Scientist: The target is a restriction endonuclease from unclassified Eubacteriales, possibly a single domain of it: MDGREFERFCAMLLQKNGFTKVQLTQASGDQGVDILAEKGGVQYAIQCKCYSSDLGNTPVQEVNAGRMIYGRHVGVVMTNRYFTRGAKEAAAQTNVLLWDRDTMKDFMRNI

The starting minibinder is: DEEDEDEEDEEERRKRRRFYAELKQDLRRIIARIRRLRREGGEENEKTIEFLAFFARVMLRFFVPDDDVEEEFEAALR

Predicted complex (target, then binder):
Amino acid sequence: MDGREFERFCAMLLQKNGFTKVQLTQASGDQGVDILAEKGGVQYAIQCKCYSSDLGNTPVQEVNAGRMIYGRHVGVVMTNRYFTRGAKEAAAQTNVLLWDRDTMKDFMRNI
Amino acid sequence: DEEDEDEEDEEERRKRRRFYAELKQDLRRIIARIRRLRREGGEENEKTIEFLAFFARVMLRFFVPDDDVEEEFEAALR
């Protein structure tokens, strides 16, 4: 319940920050991808996580697999928290960007 | 080197306080806009209020939980 609300919020932020074709995927089980979006010719597959603690490498691995299934150029994990070193290391080995709490604050300024 | 560590800790604490203060200020600005729109009324303003209320609720829940600001938010929707 709370996760879907956070996903809708993330989609809204993307729309306000120049992303186009922003689309929420269907219910859970969509291969670790919650949002599809495009900007500047780049196609994104995005996972949204609203946790009470910092994120490890698992969401990175999930969205990277989902990115490939959806045929997207770049994976993203968006969160209201921060990422551990393990998550950052996993992202460095893949086409996954990490948009943490600070990044989301910057997106919110365009609301 | 001891002073450097204390300065980094104090700088981190300052950044966290500034982060929360800025988000609370943004959230209070949103609440003030909700109050103004409710005073003005109208169907378009009601749609805008729904949007802003959703945004404020997410900010309170996931980014800056604060009892005083939450009370201000709930009061604005009364």

All structures and binding outcomes here are predictions, with no experimental measurements behind them.

What happens when the binder gets F to L at position 55 and F to E at position 63?

Colleague: Predicted affinity decreases. In the binder's second helix, F55 contacts target F9, M12 and I111, while F63 nestles among target F6, F9, N80, R101, M104 and M108. The variant cannot be placed reliably. Burying a charge in that largely hydrophobic pocket is probably costly, but either edit could be responsible. The starting design remains the template.

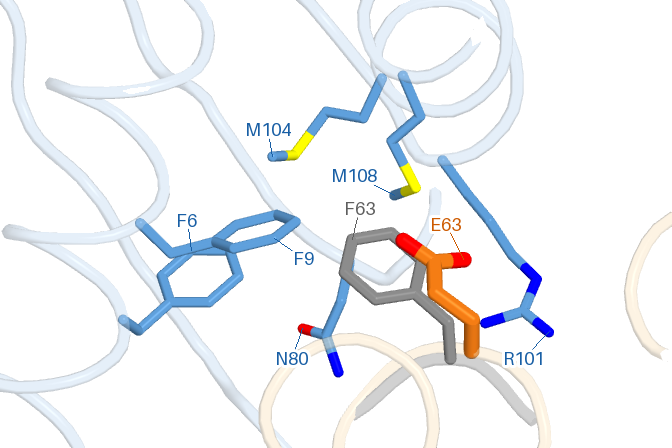
F to E at position 63, overlaid on the earlier pose, with the old side chain gray, the new one orange, and target residues including F6, F9 and M104 blue. Only one of the repeated predictions is pictured each time, with dashes for its possible hydrogen bonds; the text counts only contacts that most of the models share.

Scientist: What about F to L at position 54?

Colleague: That is expected to be a weaker binder. The binder's F54 lies against target E5, R8 and F9, and with leucine the binding position becomes uncertain. Leucine is still hydrophobic, so the broad, flat ring itself may matter.

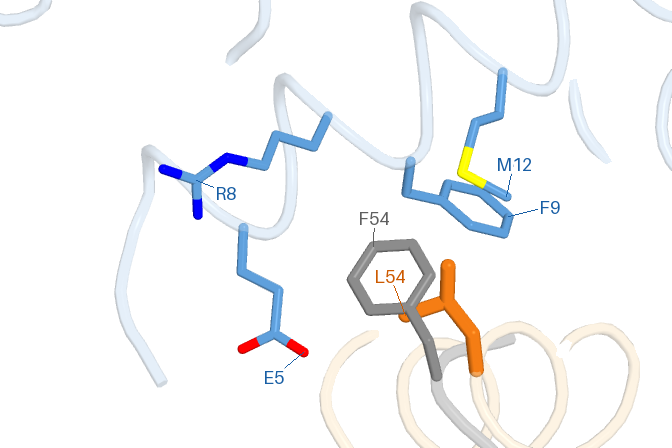
F to L at position 54, with target E5, R8, F9 and M12.

Scientist: And R to L at position 61, with F to Y at position 63?

Colleague: Predicted affinity is lower. Binder R61 forms salt bridges with target D2 and E5, which leucine cannot do, and tyrosine brings a hydroxyl to the pocket around binder position 63. Both are plausible costs, but there is no dependable model of the new contacts.

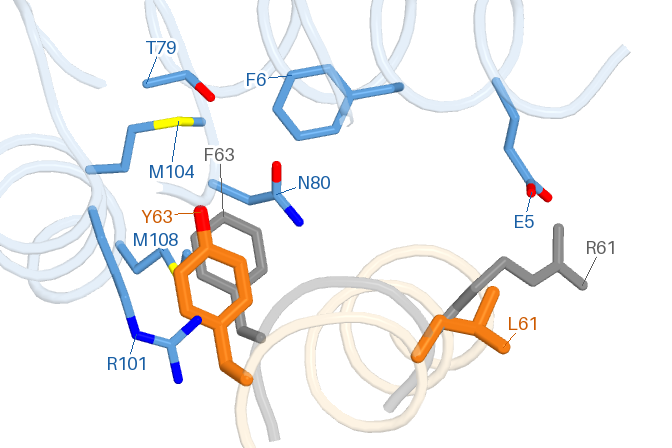
R to L at position 61 and F to Y at position 63, overlaid on the earlier pose, with target residues including E5, F6 and N80.

Scientist: The next round has K to R at position 15 and A to R at position 21.

Colleague: The pair is predicted to boost binding, and becomes the template. Neither of these first-helix positions has a stable contact beforehand. Now binder R15 just grazes target D102, while R21 remains unengaged. Elsewhere, binder R33 gains a hydrogen bond to the backbone of target I111. The helix may sit more favorably, though neither edit can be credited alone.

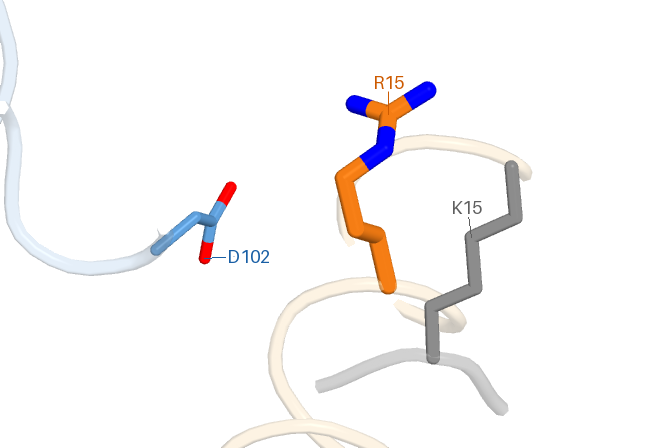
K to R at position 15, with target D102.

Scientist: How do F to Y at position 54 and F to Q at position 63 fare?

Colleague: Predicted affinity decreases sharply. In the template, F54 touches target E5, R8, F9 and M12, and F63 fills its pocket. The variant has no trustworthy placement. Both edits add polarity where phenyl rings meet the target, which may explain the loss.

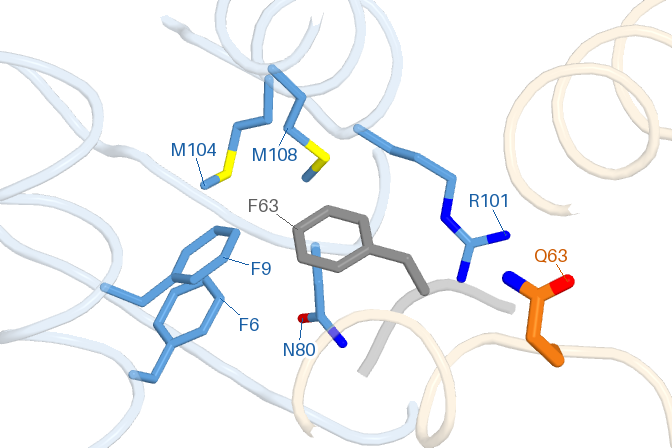
F to Q at position 63, overlaid on the earlier pose, with target residues including F6, F9 and M108.

Scientist: What does F to Q at position 55 do?

Colleague: It is predicted to diminish binding. Binder F55 rests on target F9, M12, L13 and I111, and with glutamine no clear binding arrangement emerges. Those nonpolar side chains offer an amide no hydrogen-bonding partners, a likely reason.

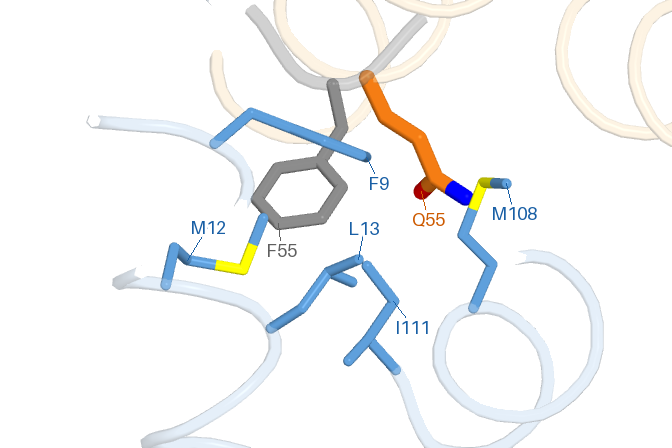
F to Q at position 55, with target F9, M12, L13, M108 and I111.

Scientist: And E to G at position 7, with E to P at position 43?

Colleague: Predicted affinity is about the same, so the template stays. Neither binder position holds a lasting contact before or after. Glycine and proline often destabilize helices, but seem tolerated at these sites.

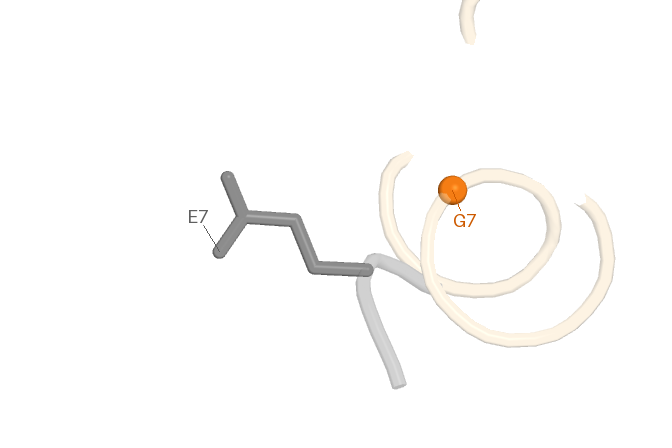
E to G at position 7, with no target residue near enough to show.

Scientist: What about F to I at position 63?

Colleague: This is expected to be a much weaker binder. The template's ring reaches target F6, F9, N80, R101, M104 and M108, whereas the variant cannot be positioned with confidence. This single edit suggests that hydrophobicity is not enough: a shorter, branched side chain probably cannot fill the pocket as the ring does.

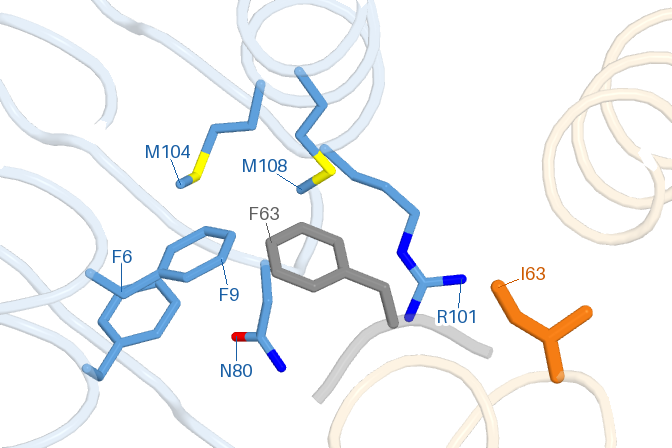
F to I at position 63, overlaid on the earlier pose, with target residues including F6, F9, M104 and M108.

Scientist: This round combines R to M at position 33 and F to P at position 54.

Colleague: Predicted affinity is far lower, and the new contacts are uncertain. Methionine cannot replace binder R33's hydrogen bond to the target I111 backbone. Proline removes the ring lying along target E5, R8, F9 and M12, and may kink the binder's second helix. Their effects cannot be separated.

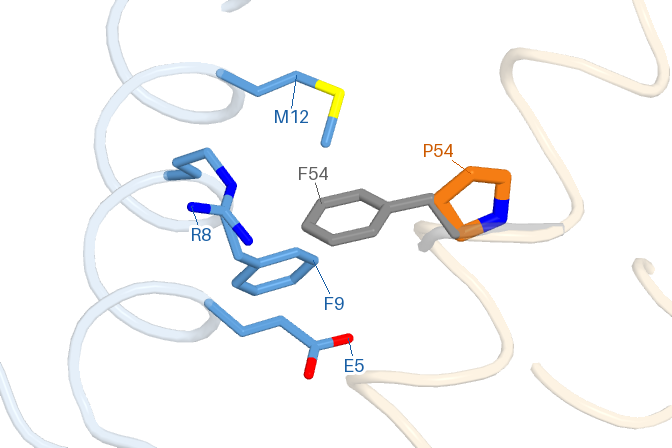
F to P at position 54, with target E5, R8, F9 and M12.

Scientist: And V to M at position 58?

Colleague: Predicted affinity increases, and M58 joins the template. Valine contacts target E5 and F9, while methionine here contacts only F9. Binder F62 picks up target E5, but binder F54 loses target E5, R8 and F9. A flexible side chain may fit better against F9, but the contacts do not clearly explain the gain.

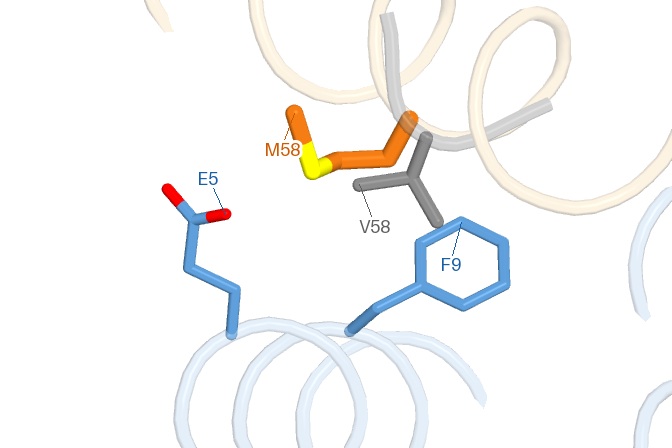
V to M at position 58, with target E5 and F9.

Scientist: What comes of F to Y at position 55?

Colleague: The edit is predicted to diminish binding. Tyrosine keeps target F9 and I111 but trades M12 and L13 for M108. Binder F54 loses target M12 and binder M59 loses target M108, although binder L23 and F51 gain contacts. The hydroxyl may suit this nonpolar patch poorly and shift the surrounding packing.

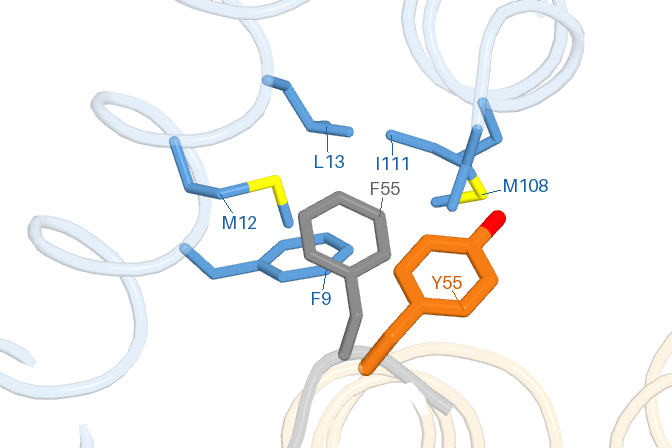
F to Y at position 55, with target F9, M12, L13, M108 and I111.

Scientist: And F to A at position 55?

Colleague: That is expected to be a stronger binder, and it becomes the template. Alanine keeps target M12 and I111 while giving up F9 and L13. Binder F54 regains target F9, and binder F63 makes a backbone hydrogen bond to target R101. A small nonpolar residue may let the helix settle without the polarity of glutamine or tyrosine. The benefit could depend on having M58 nearby in the binder.

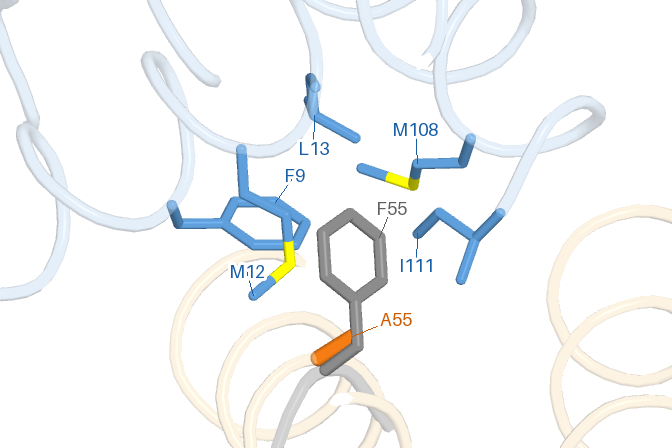
F to A at position 55, with target F9, M12, L13, M108 and I111.

Scientist: How about R to F at position 33 with F to I at position 54?

Colleague: Predicted affinity decreases greatly. Binder R33's hydrogen bond to target I111 disappears, as do binder F54's contacts with target R8, F9 and M12, and neither replacement engages the target consistently. Binder F51 gains target I111, but binder I30 loses it, and binder M58 loses a contact with target E5. Both edits may contribute.

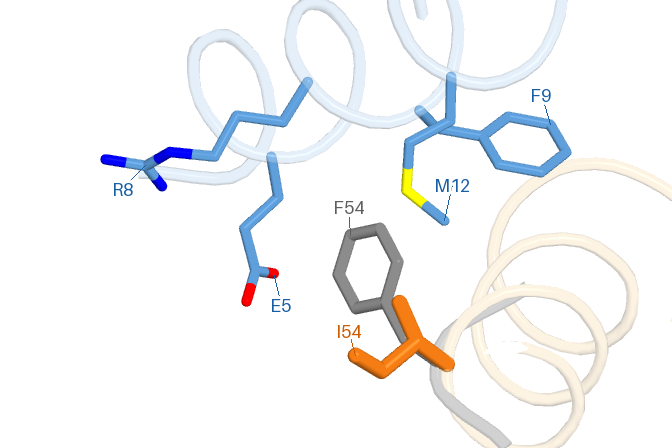
F to I at position 54, with target E5, R8, F9 and M12.

Scientist: Next come M to I at position 59 and R to K at position 61.

Colleague: Predicted affinity hardly changes, so neither is kept. Isoleucine touches target F9 and M108 as methionine does, and lysine preserves the salt bridges to target D2 and E5. Similar chemistry seems sufficient, even though binder D26 loses its salt bridge to target R109 and binder I30 loses target I111.

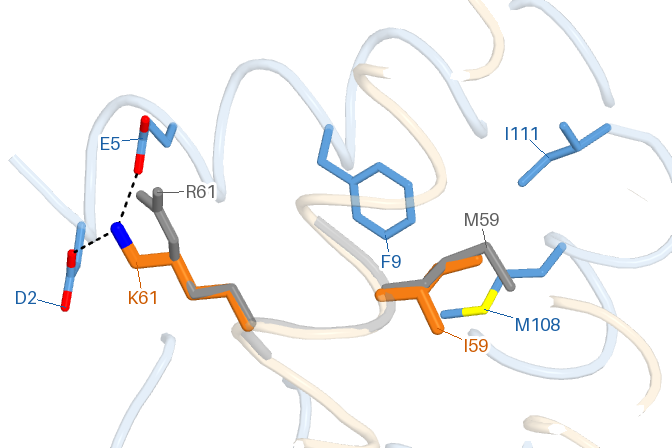
M to I at position 59 and R to K at position 61, with target D2, E5, F9, M108 and I111.

Scientist: What does E to R at position 22 do?

Colleague: Predicted affinity is lower. Binder E22 forms a salt bridge with target K105, whereas arginine puts a positive charge beside target K105 and R109. The bridge from binder D26 to R109 also goes. Repulsion probably outweighs the contacts gained by binder L23 and F62.

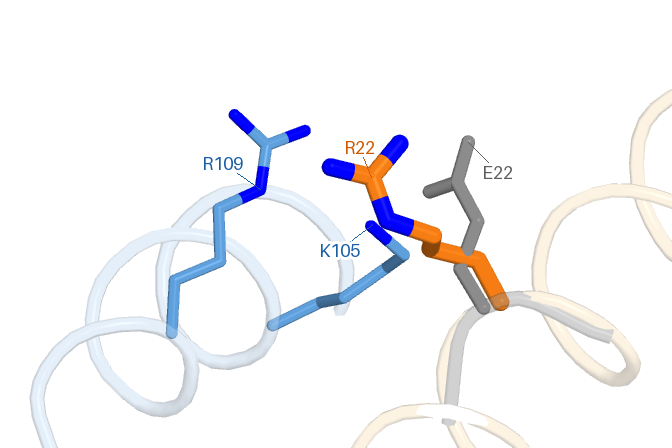
E to R at position 22, with target K105 and R109.

Scientist: And T to R at position 48?

Colleague: There is essentially no change in predicted affinity. Neither side chain makes a persistent contact with the target, and the template keeps threonine.

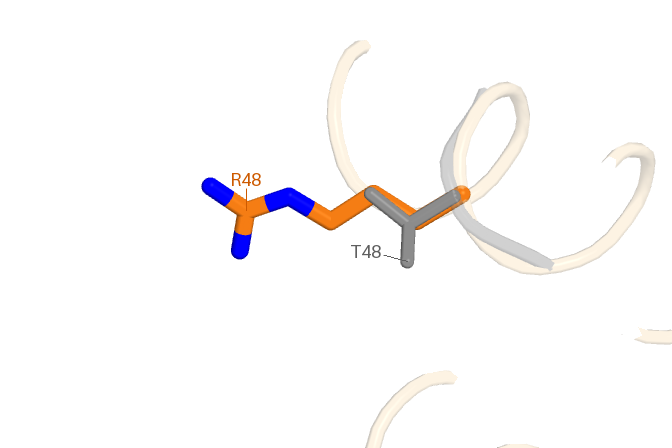
T to R at position 48, with no target residue near enough to show.

Scientist: What about E to D at position 22 with F to E at position 51?

Colleague: Predicted affinity is higher, and both edits enter the template. Aspartate retains the contact and salt bridge with target K105. Binder F51 lies against target M12 and K16, which glutamate only brushes, and binder F54 loses M12. Glutamate might be attracted to K16, but no salt bridge appears, so the source of the gain is unclear.

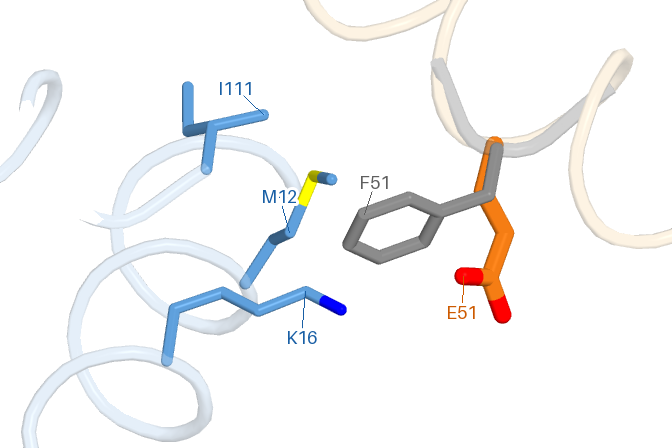
F to E at position 51, with target M12, K16 and I111.

Scientist: And R to K at position 61 on its own?

Colleague: Predicted affinity stays about level, and the template retains arginine. Both residues form salt bridges with target D2 and E5, suggesting that the positive charge is what counts.

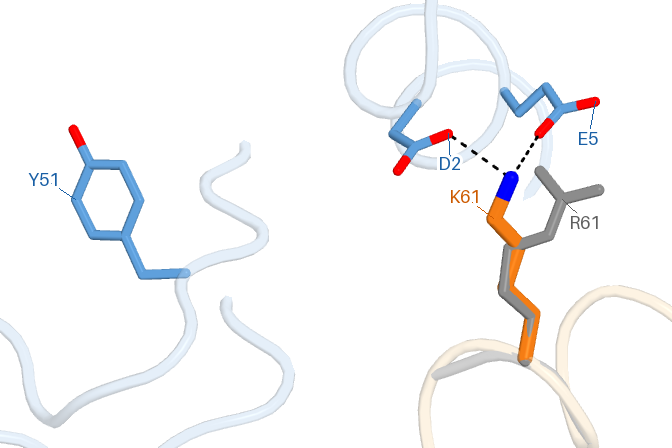
R to K at position 61, with target D2, E5 and Y51.

Scientist: Which design comes out best overall?

Colleague: The current template, which carries R15, R21, D22, E51, A55 and M58. It has a confidently modelled interface and is expected to be a much stronger binder than the starting design. Its sequence is: DEEDEDEEDEEERRRRRRFYRDLKQDLRRIIARIRRLRREGGEENEKTIEELAFAARMMLRFFVPDDDVEEEFEAALR

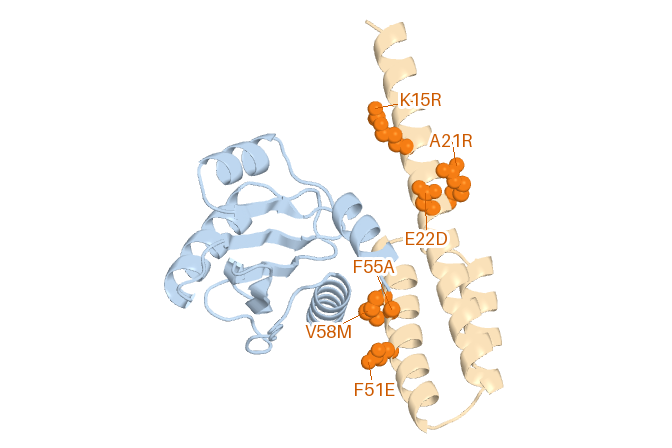
The whole final complex, with the target pale blue, the binder pale orange, and side chains that differ from the start as orange spheres.

Scientist: So what does this target want from a binder?

Colleague: The predictions favor a hydrophobic face on the binder's second helix. F63 fills the pocket lined by target F6, F9, M104 and M108, and F54 covers target R8 and F9. Binder F62, never edited, contacts target D2, F6, C50 and Y51. Among these rings, alanine is favored at position 55 together with methionine at 58, while 59 appears to accept methionine or isoleucine.

Around that face, they favor complementary charges: arginine or lysine at binder position 61 for target D2 and E5, and an acidic residue at 22 for target K105. Binder D26 pairs with target R109, and binder R29 and R33 hydrogen-bond to the target backbone, though no round isolates their value.

The predictions argue against swapping the rings at binder positions 54 and 63 even for other hydrophobic side chains, adding polar groups at 55, or placing a positive charge at 22.